# Mutating a nanobody against a GIY-YIG nuclease family protein

The target is a GIY-YIG nuclease family protein from Dependentiae bacterium.

Target sequence: MEFYLYILKCNDESYYIGHTENLEKRVSEHNEGLYKCYTFNRRPLKLVYTEKFTSRLEALTAERKIKKWTRQKKERLIMFGWKSFIK

Starting nanobody, numbered sequentially along the chain: QVQLVESGGGLVQAGGSLRLSCVVSGSISNPYVMGWYRQAPGKQRELVAAILDSGTTGYVDSVKGRFTISKDNAKKTVYLQMNSLKPEDTADYFCNLKAATYLIEQVWGQGTQVTVSS

All structures and binding changes here are computed predictions, not measurements.

## Step 1: Y102A

The predicted grip of the Y102A variant on the target neither tightens nor loosens appreciably. In the binder's CDR3 loop, Y102 rests against target E24, while alanine only grazes target L47. Losing the ring costs little, which suggests that this contact is dispensable. The starting design remains the baseline.

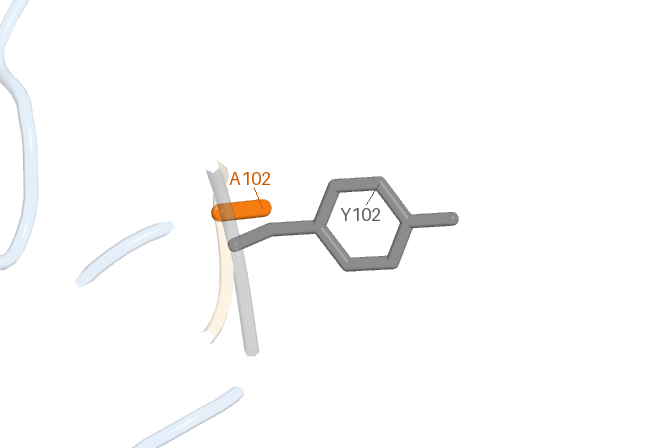
Y102A, with the old binder overlaid on the new pose and no target residue near enough to draw; close-ups show old side chains in gray, new ones in orange and target residues in blue. Dashes in these pictures mark polar contacts in a single prediction; the description keeps to bonds found in a majority of the models.

## Step 2: I104Y

Predicted affinity is essentially flat for I104Y. The CDR3 isoleucine sits against target T50, and the tyrosine finds no lasting partner. That lone contact apparently contributes little at this stage, and the baseline keeps I104.

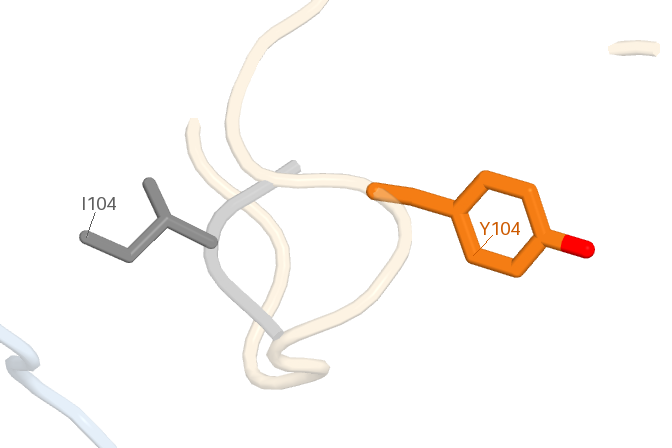
I104Y, with the old binder overlaid on the new pose and no target residue within drawing range.

## Step 3: D53E and I104L

With D53E and I104L together, the modelled strength of binding holds about steady. In CDR2, glutamate preserves the salt bridge that aspartate makes with target K46. Leucine at binder position 104 keeps target T50 and also reaches Y49. Both swaps conserve the side chain's chemistry, and neither is carried forward.

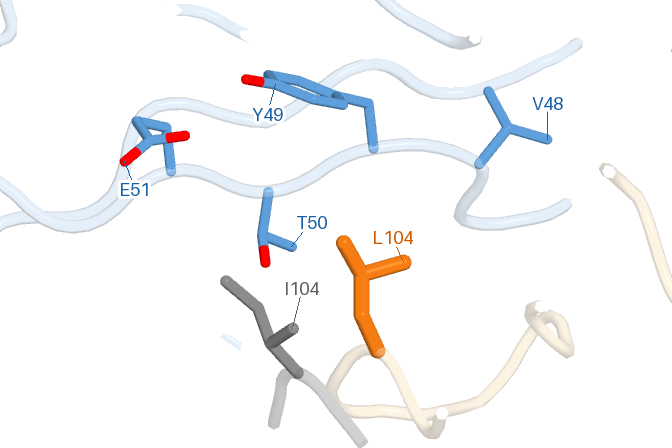
I104L beside target V48, Y49, T50 and E51.

## Step 4: T57A and G58V

The predicted binding call for T57A with G58V is a large loss. Both original CDR2 residues lightly brush target M79, and G58 also skims F80. The variant cannot be placed reliably on the target, so its contacts are unknown. A branched valine may fit poorly where glycine sits, but either mutation could be responsible. Both are dropped.

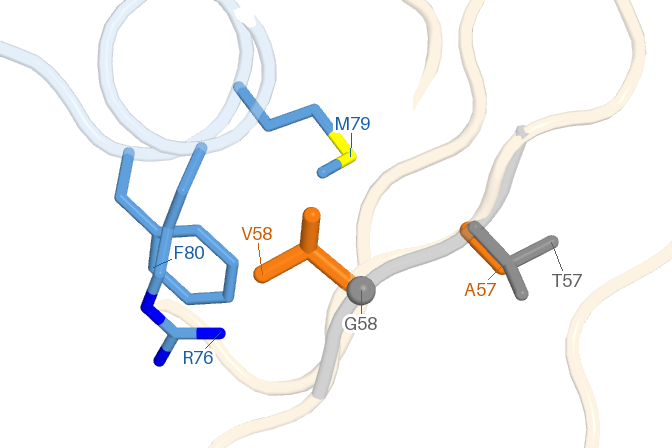
G58V and T57A overlaid on the earlier design's pose, with target R76, M79 and F80.

## Step 5: G58D

There is reason to expect that G58D makes binding weaker. Where glycine hardly meets the target, aspartate presses against R76, M79 and F80 and forms a salt bridge with R76. Elsewhere, binder N30 loses its contact with target K46. Glycine's small size or backbone freedom may be worth more here than a new charge pair, and G58 stays.

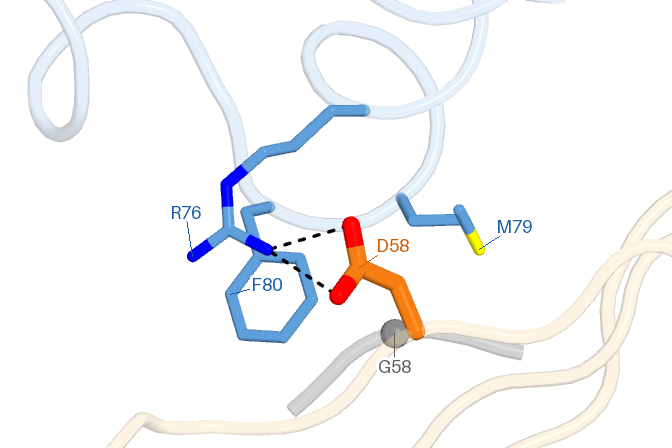
G58D with target R76, M79 and F80.

## Step 6: A50N

The modelled grip of the A50N variant loosens sharply. This CDR2 alanine lies against target M79. Asparagine keeps that contact and adds a hydrogen bond to the M79 backbone, while binder T56 meets target E75. However, the backbone hydrogen bond from binder Y59 to target R76 disappears. The larger, polar side chain may shift how CDR2 sits on the target helix. The baseline keeps A50.

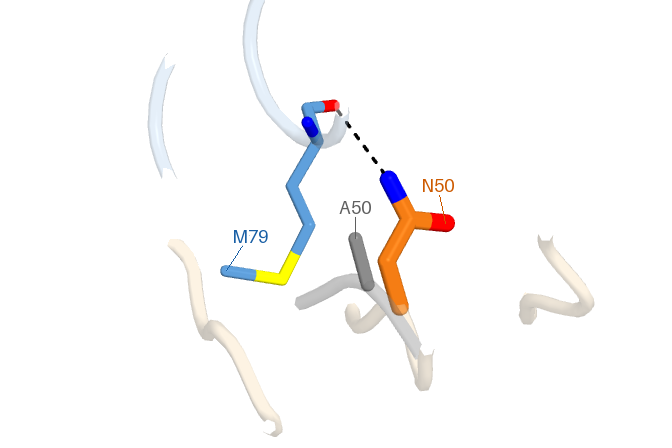
A50N next to target M79.

## Step 7: Y32F and T101G

Predicted affinity goes up with Y32F and T101G. In CDR1, phenylalanine retains tyrosine's contacts with the hydrophobic target residues V48 and I78 and adds K9 and Y15. In CDR3, T101 only skims target V27 and L47, whereas glycine makes a backbone-to-backbone hydrogen bond with L47, on a target strand. Binder N30 also gains a hydrogen bond to target K46, and binder Y102 trades target E24 for V27 and N31.

Shedding a hydroxyl may help the ring settle, and glycine may let the loop approach the strand, but the two effects cannot be separated. The pair becomes the new baseline.

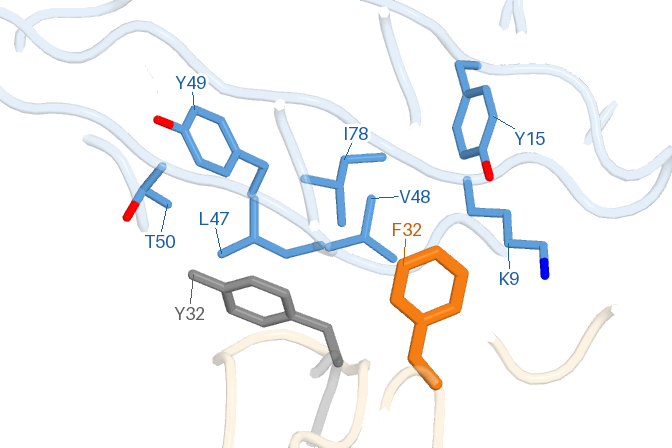
Y32F among target K9, Y15, L47, V48, Y49, T50 and I78.

## Step 8: T57H and G101Y

For the variant with T57H and G101Y, the computed strength of binding shrinks. Histidine, like threonine, makes only glancing contact with target M79. Tyrosine gives up glycine's backbone hydrogen bond and merely brushes target V27 and L47. Its neighbors suffer too: A100 loses target K46, and Y102 loses target N31. These losses point toward G101Y, though it is not tested alone. Neither mutation is kept.

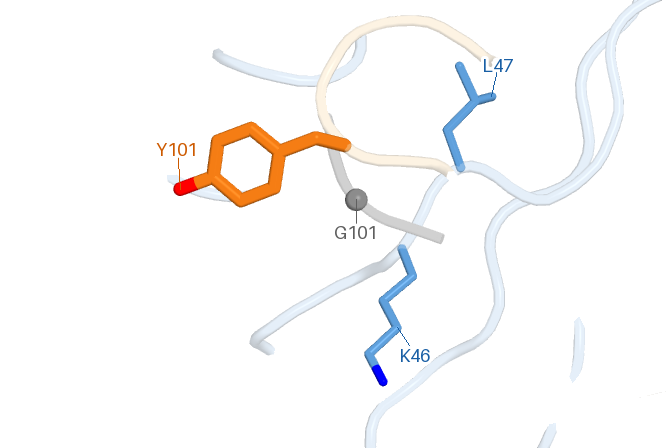
G101Y with target K46 and L47.

## Step 9: S54R

The predicted binding call for S54R is a gain. The CDR2 serine grazes target E75, and arginine has no consistent partner in this model, so the contacts do not explain the result. Longer-range attraction to nearby acidic target residues is one possibility. R54 joins the baseline.

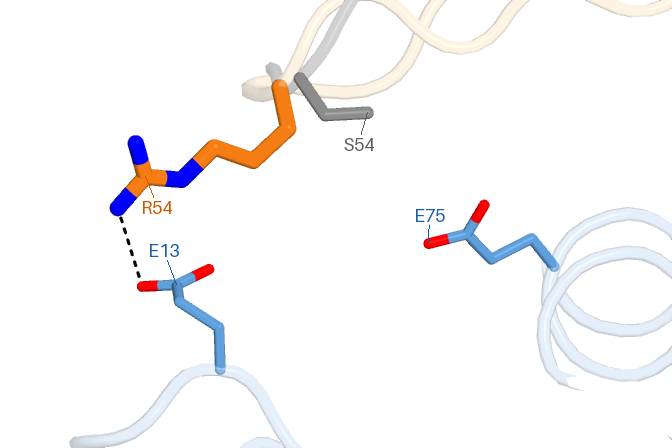
S54R with target E13 and E75.

## Step 10: L52H and I104P

L52H with I104P is expected to make binding much weaker. In the baseline, CDR2's L52 rests on target E75 and M79, and binder I104 now lies along target L47, V48 and Y49. The variant yields no trustworthy pose. Histidine brings polarity to a hydrophobic contact and proline constrains the backbone, so either could do the damage. Both are discarded.

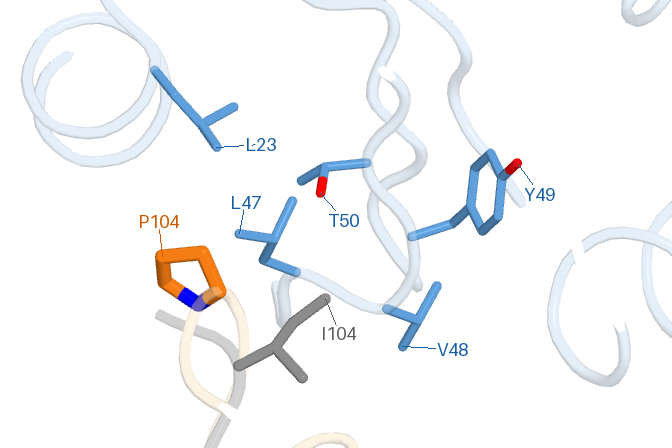
I104P with target L23, L47, V48, Y49 and T50.

## Step 11: L103Y

The predicted grip of the L103Y variant is about unchanged. Leucine and tyrosine alike scarcely reach target L47, so this CDR3 side chain seems to play little part in the interface. The baseline keeps L103.

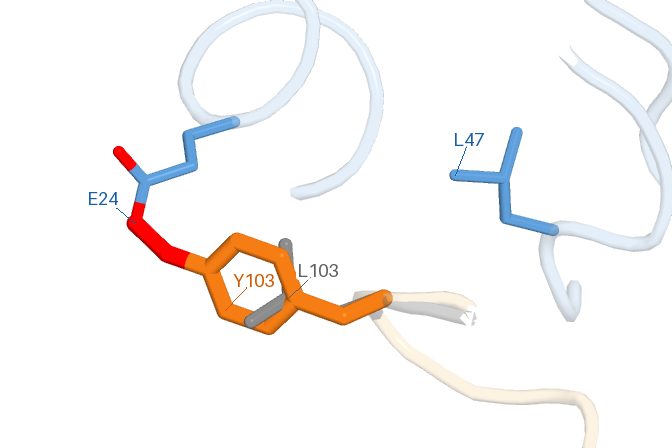
L103Y with target E24 and L47.

## Step 12: I104W

Computed affinity drops steeply with I104W. Tryptophan keeps isoleucine's contacts with target L47, V48 and Y49 and adds T50, while binder L103 picks up target E24. These extra contacts do not account for the loss. Fitting so large a ring against the strand may strain the loop, a cost that tyrosine in step 2 could have avoided by making no stable contact. I104 stays.

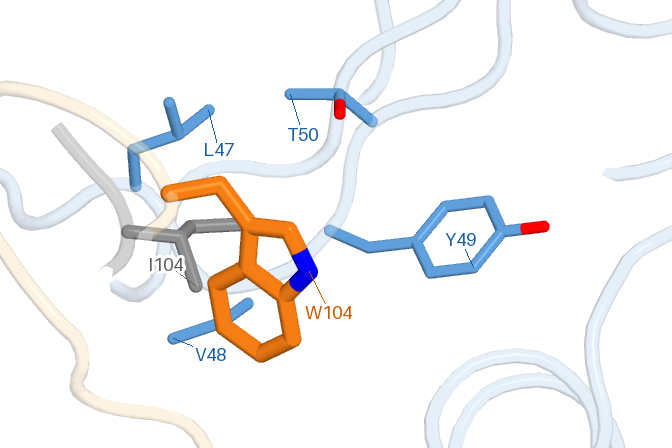
I104W along target L47, V48, Y49 and T50.

## Step 13: F32W

For the F32W variant, the predicted strength of binding falls. In the current baseline, F32 contacts target V48 and I78. Tryptophan reaches K9 and Y15 as well, and binder V60 meets target F80. Again a wider footprint brings no benefit, perhaps because the site suits a smaller ring. F32 is retained.

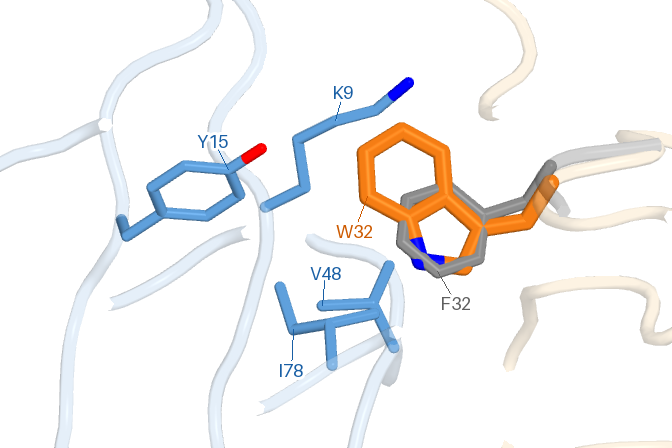
F32W among target K9, Y15, V48 and I78.

## Step 14: N30D and Y102N

The computed binding call for N30D with Y102N is no real change. In CDR1, aspartate stays against target K46 and replaces asparagine's hydrogen bond with a salt bridge. Binder Y102 lies against target V27, S28 and N31, while its replacement only brushes V27, N31 and L47. Binder V60 also gains target F80. The effects may cancel, or both may be small. The baseline is unchanged.

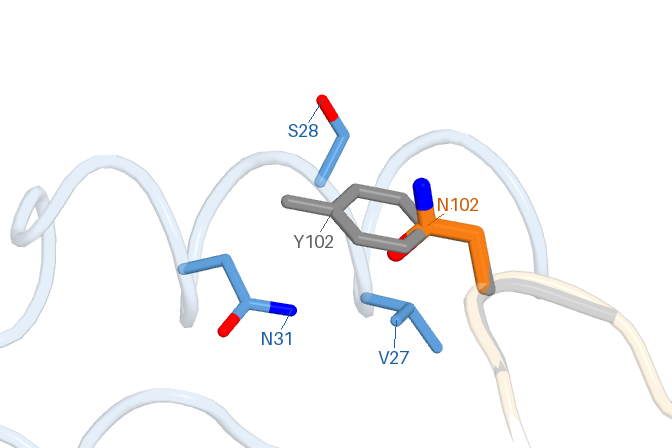
Y102N with target V27, S28 and N31.

## Step 15: V33Q

There is reason to expect that V33Q makes binding stronger. The CDR1 valine hardly reaches target I78, but the longer glutamine settles against M79. The binder's own framework L47 gains contact with M79 too.

In exchange, binder F32 loses target I78, and the hydrogen bonds from binder N30 to target K46 and binder G101 to target L47 disappear. Enclosing the methionine more fully plausibly outweighs these losses. Q33 enters the baseline.

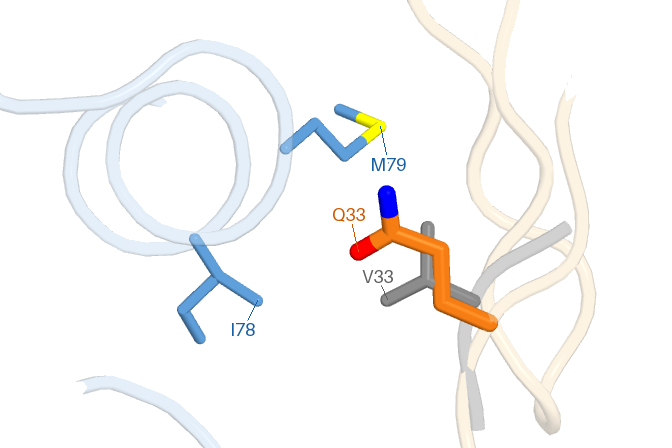
V33Q beside target I78 and M79.

## Step 16: A100I

The modelled grip of the A100I variant loosens. Both alanine and isoleucine at this CDR3 position touch target K46, but with isoleucine present, binder N30 loses its contact with that lysine. The branched side chain may crowd a shared partner. A100 stays.

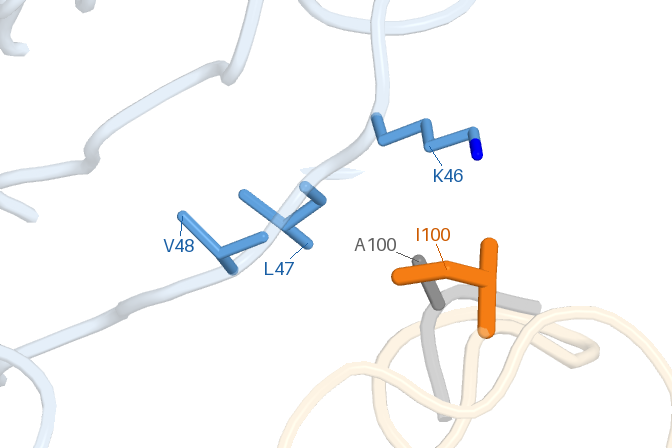
A100I with target K46, L47 and V48.

## Step 17: Y59R

Predicted affinity stays roughly level with Y59R. This CDR2 position makes a backbone hydrogen bond to target R76 with either residue in place, which probably explains why such different side chains fare alike. The mutation is not kept.

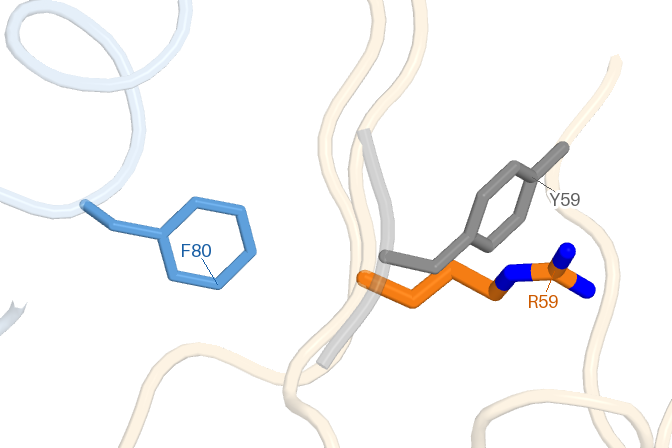
Y59R with target F80.

## The final design: Y32F, V33Q, S54R and T101G

The best design is the baseline set in step 15: QVQLVESGGGLVQAGGSLRLSCVVSGSISNPFQMGWYRQAPGKQRELVAAILDRGTTGYVDSVKGRFTISKDNAKKTVYLQMNSLKPEDTADYFCNLKAAGYLIEQVWGQGTQVTVSS

It is predicted to bind far better than the starting nanobody, and its interface is modelled with confidence. In this structure, binder R54 forms a salt bridge with target E13, a possible reason for its benefit that is not evident in step 9. Binder T56 also hydrogen-bonds to target E75.

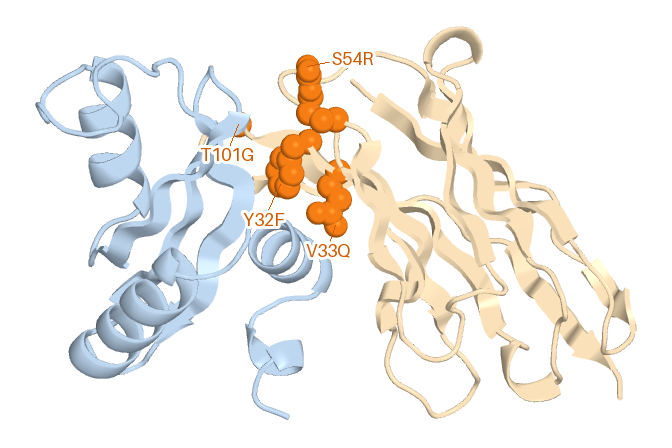
The whole final complex, with the target in pale blue, the binder in pale orange and side chains that differ from the start as orange spheres.

## What this target wants from a binder

The predictions favor close packing around M79 on the target helix, supplied by binder Q33, L47, A50 and L52. They prefer glutamine's reach to valine at position 33, and small residues at 50 and 58. Around this patch, binder T56 and the backbone at position 59 provide hydrogen bonds, and arginine at 54 suits the acidic surroundings.

Along the target strand from K46 to T50, the predictions favor phenylalanine at binder position 32, alanine at 100 and a medium aliphatic side chain such as isoleucine at 104. Glycine is the preferred choice at 101, though its benefit appears only together with Y32F. The side chains at 59, 102 and 103 tolerate the replacements tried.

The predictions argue against tryptophan at binder positions 32 and 104 and against added bulk at 50, 58 and 100. They also disfavor the pairs L52H with I104P, T57A with G58V, and T57H with G101Y. On this target, an extra contact, hydrogen bond or salt bridge does not by itself mean stronger predicted binding, so weigh each against what its neighbors lose.